# Design review: a minibinder against a DinB-like protein

The starting design was a 63-residue helical minibinder, modelled against a helical face of a DinB-like domain-containing protein from Bacteroidota. Every structure and outcome here reflects a prediction model's view of the interface, not a laboratory measurement.

Target sequence: MPNQFQTLFAGSFDTFKVFDNLTLNDINTAPANAPKTIWQILNHLIKWQGYQLAQIKNIDKAIILNEEETWINEQQPATQDELDKALAVFKGQQQILAMELSLFDEKAPGISQKLKIVQDLSIHLSFHVGEVVLMRRMAGTYPLPHQMRDFLS

Starting design: SRKQEKLLKAVEVIKKVDGDKRLVKQVEQLAKDGKNQEDVESLLLGILANKGADKEFKAIMNQ

Co-folded model of the target and the binder:
């Protein structure tokens, strides 16, 4: 049965594009006194989204996240390959979330808890995406409107 | 197509490392459709990277 949840993010900000075209050189240019680097934020999102996806898949189990452990100590990736892998993981998590939403059943036990997790994910993601967009704009590494059209085609 | 064949090989690796039958079924269908191949490639890389198999994925795509 088609469900109403498949379109939950339709028309919303395309968050996995925020990290697009990011290179090793670009990620190492953070504003002075920023409390976290883009690399630390990306890994923080990956850990949270991994936890939240696991909660959705196992709604009746207690799954615990240590919030302090979601922040890695490394300020930058060692290689472009390490950065590319993390970006692929992040984008994959968003695509996995979309597939999970397509399987939500409004009549199933735990649906309210699943929807709360999705809401928390969206809020947390949007907060940090705002930070990343600002940091990239200040560094000149965020796509301009013209560049976004070429990127999307 | 050549890329579609590579993506289907990557799905076979996913079947070995990921026990989520719903995920496997959906990614296999996406790979078989032959559409949006760049998006499918990114998705499969993300799944395999999460399972520590990103080097296997790169080997398949570089054949």
């Amino acid at each position: 049965m088609p469900n109403q949840f498949q379109t939950l993010f339709a028309g919303s900000f395309d968050t996995f594009k925020v990290f697009d075209n990011l290179t090793l050189n670009d990620i190492n240019t953070a504003p002075a006194n920023a409390p976290k680097t883009i690399w630390q934020i990306l890994n923080h999102l990956i850990k949270w989204q991994g936890y939240q996806l696991a909660q959705i898949k196992n709604i009746d189990k207690a799954i615990i996240l240590n919030e302090e452990e979601t922040w890695i100590n490394e300020q930058q990736p060692a290689t472009q390959d390490e950065l590319d892998k993390a970006l692929a993981v992040f984008k994959g998590q968003q695509q996995i979330l979309a597939m999970e939403l397509s399987l939500f059943d409004e009549k199933a036990p735990g649906i309210s808890q699943k929807l709360k997790i999705v809401q928390d994910l969206s809020i947390h993601l949007s907060f940090h995406v705002g930070e990343v967009v600002l940091m990239r704009r200040m560094a000149g590494t965020y796509p301009l409107p013209h560049q976004m059209r070429d990127f999307l085609s | 197509s050549r890329k579609q064949e590579k993506l289907l090989k990557a799905v076979e690796v996913i079947k070995k490392v990921d026990g989520d039958k719903r995920l496997v079924k959906q990614v296999e269908q996406l790979a078989k459709d032959g559409k949006n191949q760049e998006d499918v490639e990114s998705l499969l890389l993300g799944i395999l990277a999460n399972k520590g198999a990103d080097k296997e994925f790169k080997a398949i795509m570089n054949q």

The binder's third helix covered the middle of the site, with Ser42, Leu43, Leu45, Ala49 and Asn50 resting against target Lys91, Gln95, Ala88, Lys85 and Val89, respectively. At one end, its fourth helix made salt bridges from Asp54 to target Lys85 and from Lys58 to target Asp81.

At the other end, Arg22 in the binder's second helix paired with target Glu100 and lay against target Leu103, while binder Leu23 and Gln26 met target Met99. Asp20, in a binder loop, formed a salt bridge with target Lys57 but also sat near the like charge of target Glu100.

## 1. L45K

L45K, in the binder's third helix, was predicted to boost binding. Leucine had rested on target Ala88, whereas lysine only grazed it. Nearby, binder Ala49 gained contact with target Ala88 and Val89, and binder Asn50 formed a hydrogen bond to the Val89 backbone, although binder Leu23 lost contact with target Met99. The benefit may have come from this reseating of the helix more than from lysine itself. The mutant became the working design.

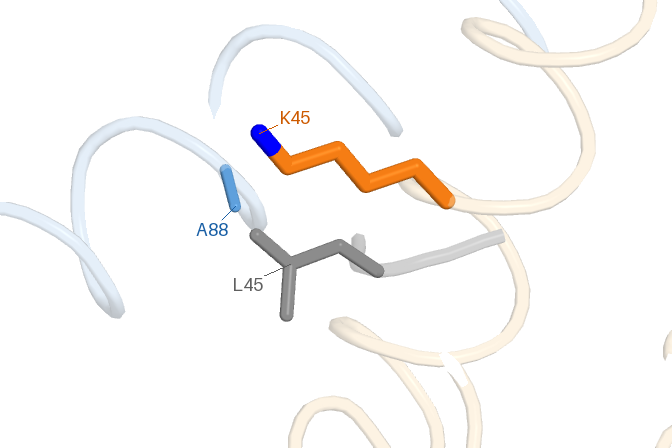
L45K beside target Ala88, with the old side chain in gray, the new one in orange and the target's residues in blue. Dashes in these pictures mark polar contacts in a single prediction; only those that persist from model to model count as bonds in the text.

## 2. D20A

The loop mutant D20A ranked far lower than the working design and was dropped. Alanine removed the like charge near target Glu100, but also the carboxylate that paired with target Lys57. The model could not place the mutant reliably, suggesting that the salt bridge had outweighed any repulsion.

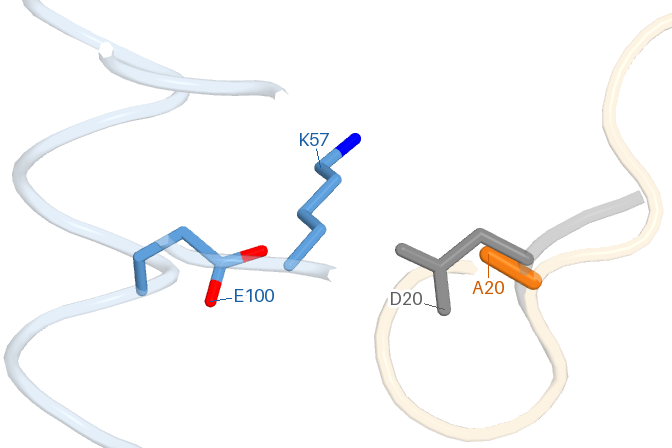
D20A laid onto the earlier design's pose, with target Lys57 and Glu100.

## 3. A49I

With A49I, the design was much less likely to bind, by the model. This third-helix alanine had fitted against target Ala88 and Val89, and no dependable pose emerged with isoleucine. Although both partners are hydrophobic, there was probably too little room for a larger, branched side chain. Ala49 stayed.

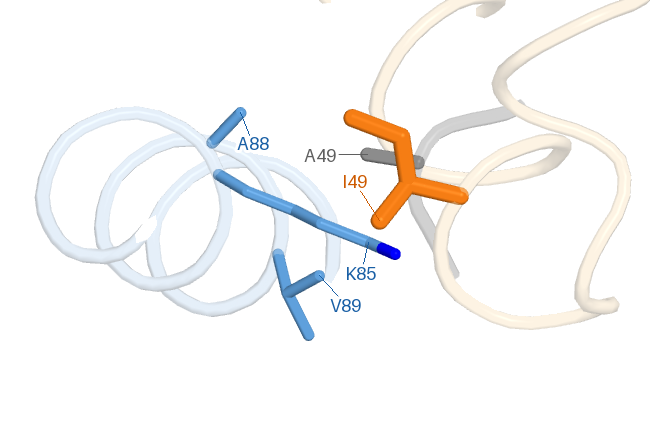
A49I with target Lys85, Ala88 and Val89.

## 4. D39E

D39E, which lengthened an acidic side chain in the third helix by one carbon, ranked higher and was carried forward. Both residues merely brushed target Gln95. Elsewhere, binder Leu23 regained target Met99, while binder Asn50 lost a contact with target Ile96. These contacts did not clearly explain the gain.

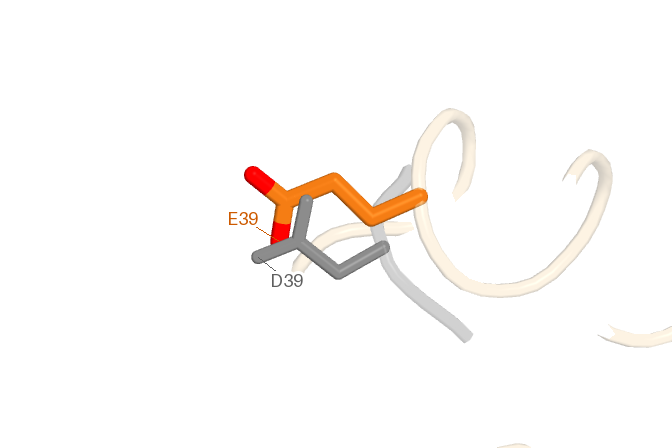
D39E in close-up, with no target residue near enough to be drawn.

## 5. R22I

R22I, in the second helix, was predicted to be very harmful and was not kept. Arginine had offered a positive tip to target Glu100 while also lying against target Leu103. Isoleucine has neither that charge nor that reach, which may be why the mutant's placement on the target became uncertain.

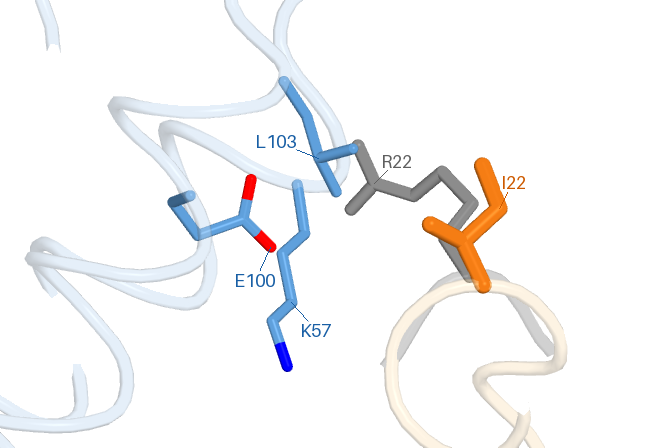
R22I laid onto the earlier design's pose, with target Lys57, Glu100 and Leu103.

## 6. D54F

D54F, in the fourth helix, made the design more likely to bind, by the model. Aspartate had lain against target Lys85 and formed a salt bridge with it. Phenylalanine gave up the charge pair but spread across target Asp84, Lys85 and Ala88, while binder Gln26 lost contact with target Leu103.

Charged residues have nonpolar carbons too, and covering these along with the alanine methyl was plausibly worth more than the salt bridge. D54F joined L45K and D39E in the working design.

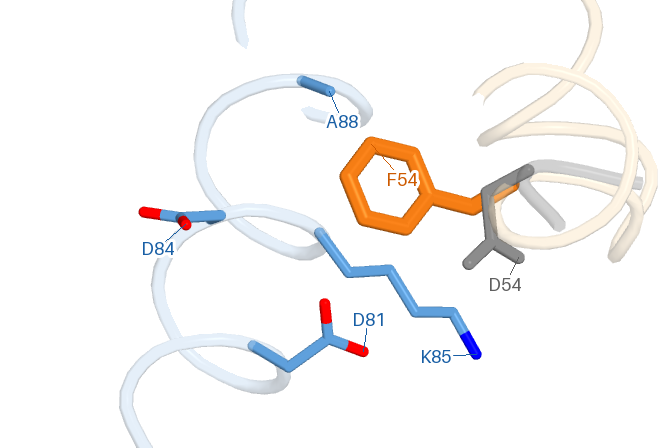
D54F with target Asp81, Asp84, Lys85 and Ala88.

## 7. N50F

The third-helix mutant N50F ranked far lower and was set aside. Asparagine had hydrogen-bonded to the backbone of target Val89 and, in the latest working design, touched both Val89 and target Ile96. Phenylalanine kept only the packing against Val89. Binder Ala49 also lost target Ala88 and Val89, and binder Phe54 lost Ala88, as though the bulky ring had wedged the surfaces apart.

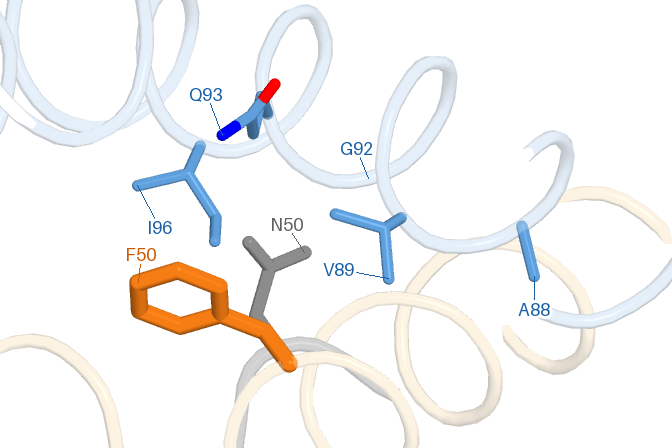
N50F with target Ala88, Val89, Gly92, Gln93 and Ile96.

## 8. R22G

R22G was predicted to diminish binding, so Arg22 remained. The salt bridge to target Glu100 and the contact with target Leu103 both disappeared, and glycine made no lasting contact of its own. As with isoleucine, losing the charge pair was a likely cause. Glycine's flexibility may also have loosened the second helix.

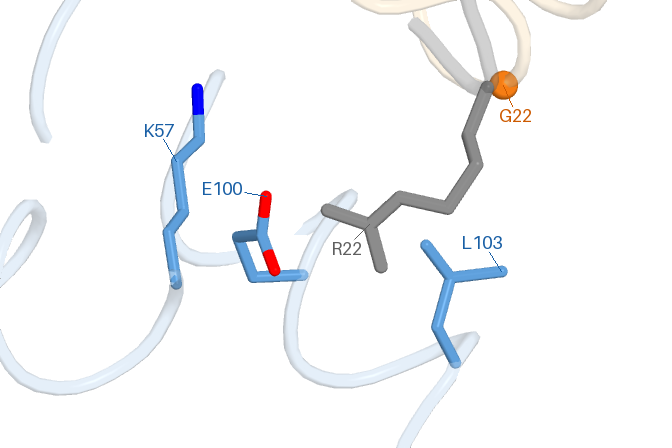
R22G with target Lys57, Glu100 and Leu103.

## 9. F54W

Enlarging the fourth helix's aromatic ring with F54W was predicted to diminish binding sharply. Phenylalanine had covered target Asp84, Lys85 and Ala88, but the tryptophan mutant found no convincing position on the target. Aromatic character alone was apparently insufficient, and the fused rings may have been too large for this patch. Phe54 was retained.

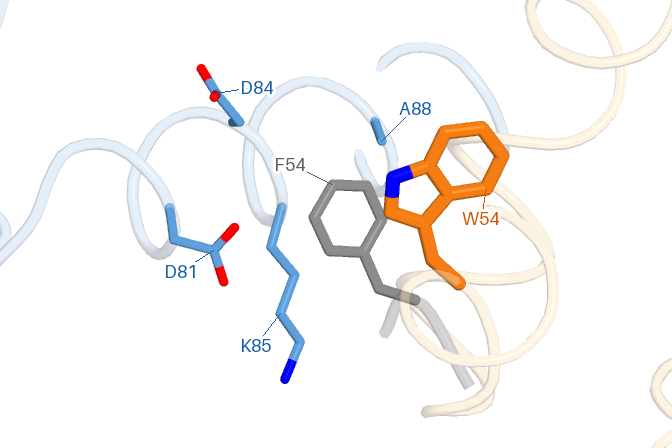
F54W laid onto the earlier design's pose, with target Asp81, Asp84, Lys85 and Ala88.

## 10. R22V

R22V left the design far less likely to bind, by the model, and was discarded. Valine preserved arginine's contact with target Leu103 but could not pair with target Glu100. Isoleucine, glycine and valine all lacked the positive charge, pointing to the salt bridge as the important feature. The two branched residues suffered larger setbacks than glycine, a difference the contacts did not explain.

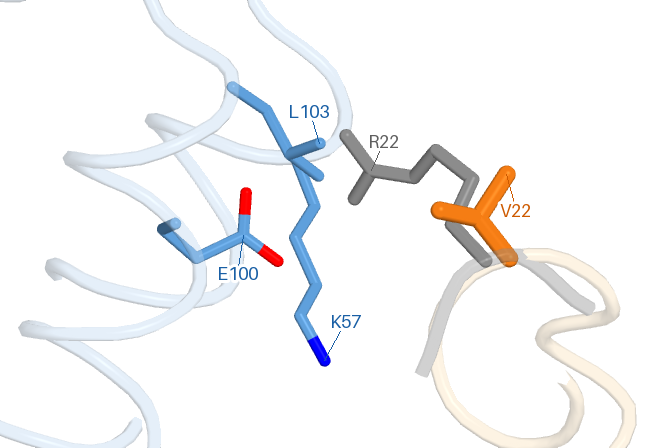
R22V with target Lys57, Glu100 and Leu103.

## 11. N50D

N50D was predicted to be helpful and entered the working design. Aspartate, about the size of asparagine, stayed against target Val89 but gave up the hydrogen bond to its backbone and the contact with target Ile96. Binder Ala49 also lost target Ala88 and Val89.

In exchange, binder Leu23 reached target Ile96, binder Glu39 and Leu43 gained backbone hydrogen bonds with target Gln95, and binder Asp20 no longer sat close to target Glu100. N50F had shown similar local losses without such gains, so the benefit probably came from a better fit farther along the interface.

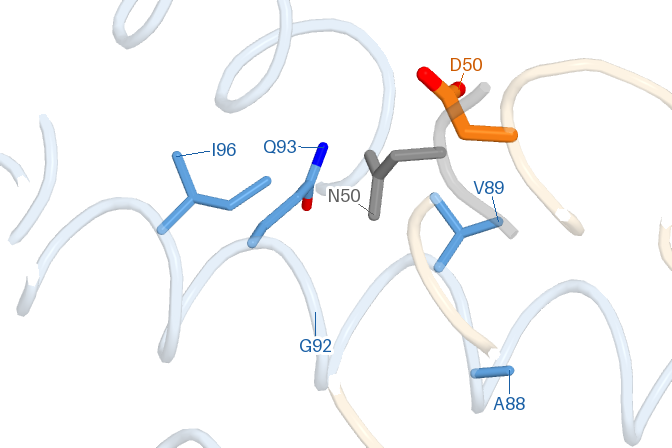
N50D with target Ala88, Val89, Gly92, Gln93 and Ile96.

## 12. L43N

L43N, in the third helix, ranked far lower and went no further. Leucine had nestled against target Gln95 and Met99 and made a backbone hydrogen bond with Gln95. With asparagine, the model gave no trustworthy pose. A polar amide was probably a poor substitute for leucine's hydrocarbon surface beside the methionine.

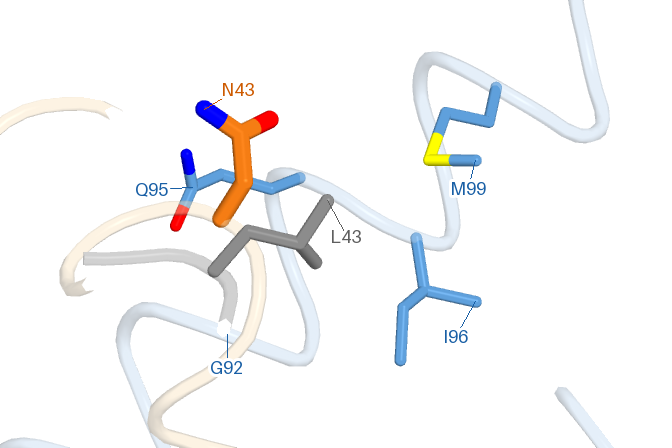
L43N laid onto the earlier design's pose, with target Gly92, Gln95, Ile96 and Met99.

## 13. L23F

The second-helix mutation L23F was predicted to be harmful, and Leu23 stayed. Leucine had sat on target Ile96, whereas phenylalanine met target Met99, Glu100 and Leu103 instead. Broader contact did not mean a better fit: the ring may have sacrificed useful packing at Ile96 or crowded the patch used by binder Arg22.

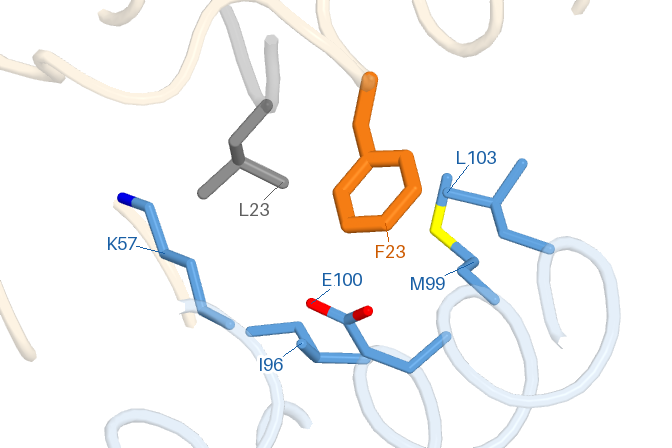
L23F with target Lys57, Ile96, Met99, Glu100 and Leu103.

## 14. S42T

S42T added a methyl group in the third helix and ranked lower, leaving the working design unchanged. Serine had touched target Lys91 and hydrogen-bonded to target Gln95. Threonine touched both but made no such bond, despite keeping a hydroxyl. The backbone hydrogen bonds of binder Glu39 and Leu43 with Gln95 also vanished, and binder Leu23 shifted from target Ile96 to Met99. The extra bulk seemed to disturb the whole network around Gln95.

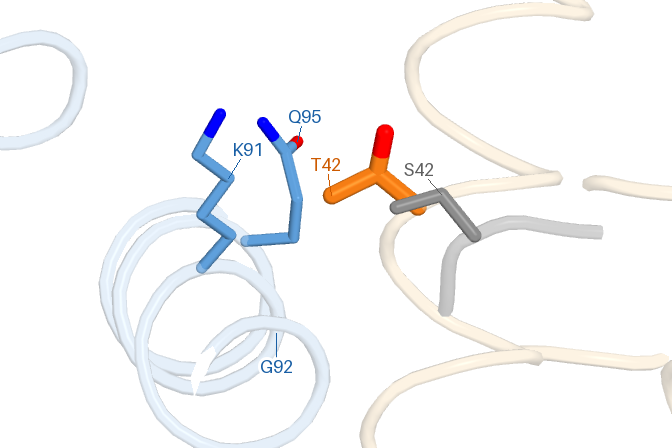
S42T with target Lys91, Gly92 and Gln95.

## 15. F54R

F54R was predicted to be strongly harmful and was rejected. In the working design, phenylalanine now lay across target Asp81, Asp84 and Lys85. Arginine could in principle have paired with either aspartate, yet the mutant could not be positioned with confidence. Lost ring packing, perhaps compounded by repulsion from target Lys85, was a plausible cause.

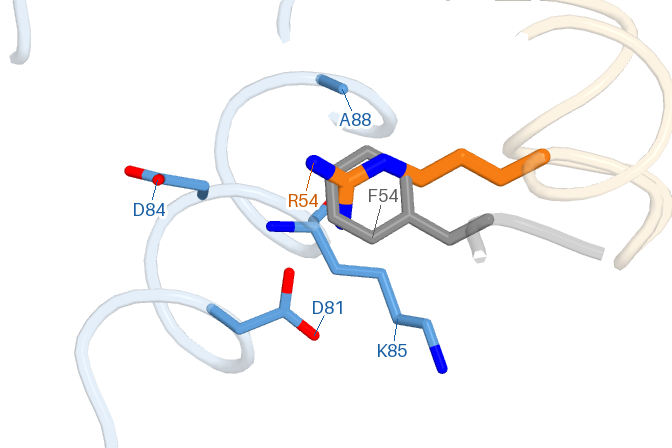
F54R laid onto the earlier design's pose, with target Asp81, Asp84, Lys85 and Ala88.

## 16. V40T

V40T was predicted to be harmless, ranking about level with the working design. Neither valine nor the similarly shaped threonine made persistent contact with the target from this third-helix position, which probably explained the tolerance. The mutation was not carried forward.

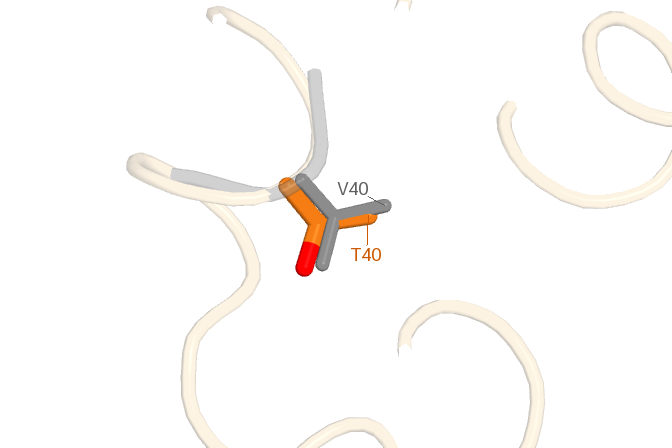
V40T in close-up, with no target residue near enough to be drawn.

## 17. G46Y

G46Y made binding much less likely, by the model, and Gly46 was kept. This third-helix glycine had just skimmed target Ala88, Val89 and Gly92, and the tyrosine mutant had no well-defined pose. Glycine's light contact probably marked a close approach between the helices, with no space for a large ring.

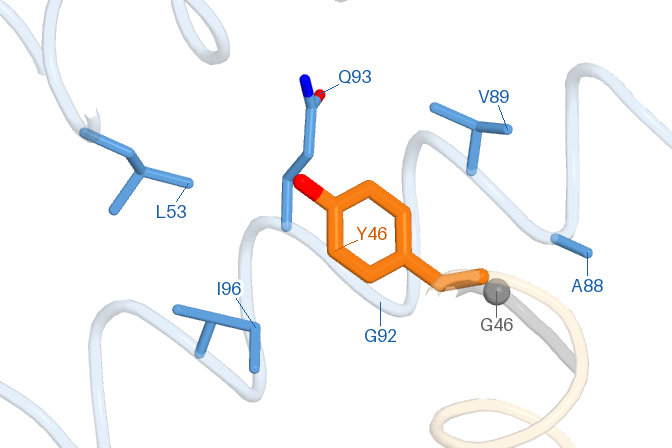
G46Y with target Leu53, Ala88, Val89, Gly92, Gln93 and Ile96.

## The final design

The best design in the series was mutant 11, which combined D39E, L45K, N50D and D54F. It ranked far higher than the start, and its interface was predicted with confidence.

Final design: SRKQEKLLKAVEVIKKVDGDKRLVKQVEQLAKDGKNQEEVESLLKGILADKGAFKEFKAIMNQ

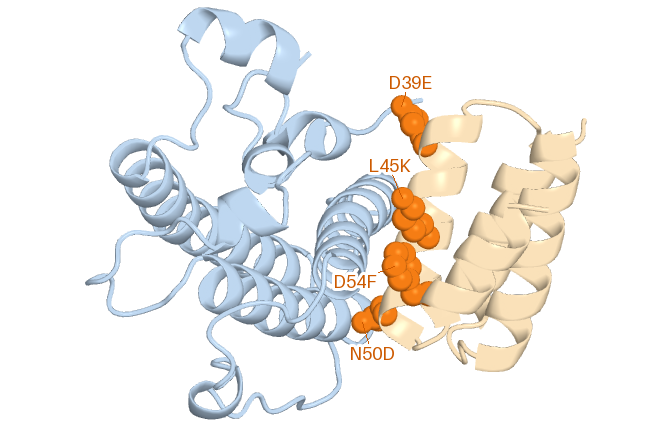
The whole final complex, with the target in pale blue, the binder in pale orange and the side chains that differ from the start as orange spheres.

## What this target wants from a binder

At one end of the site, the predictions favored charge pairs: an acid at binder position 20 for target Lys57, and a long, positive side chain at 22 to reach target Glu100 while covering Leu103. Every uncharged replacement tried there ranked lower. Beside them, binder Leu23 and Leu43 suited target Ile96 and Met99, respectively, and a ring at 23 or a polar amide at 43 was disfavored.

In the middle, the predictions favored small side chains. Binder Ser42 joined the backbone hydrogen bonds of Glu39 and Leu43 around target Gln95, binder Gly46 and Ala49 appeared to let the helices approach closely, and binder Asp50 rested on target Val89. Added bulk at 42, 46, 49 or 50 was the clearest thing to avoid. Binder Glu39 and Lys45 were preferred to the original residues, though perhaps for indirect reasons.

At the other end, the predictions favored phenylalanine at binder position 54, across target Asp81, Asp84 and Lys85, over aspartate, arginine or the larger tryptophan. Binder Lys58 paired with target Asp81 but was never varied, nor were binder Gln26 and Leu30 against target Met99, so their importance remained untested. Overall, the model preferred a binder with a compact central face, flanked by leucines and salt bridges on one side and a single aromatic ring on the other.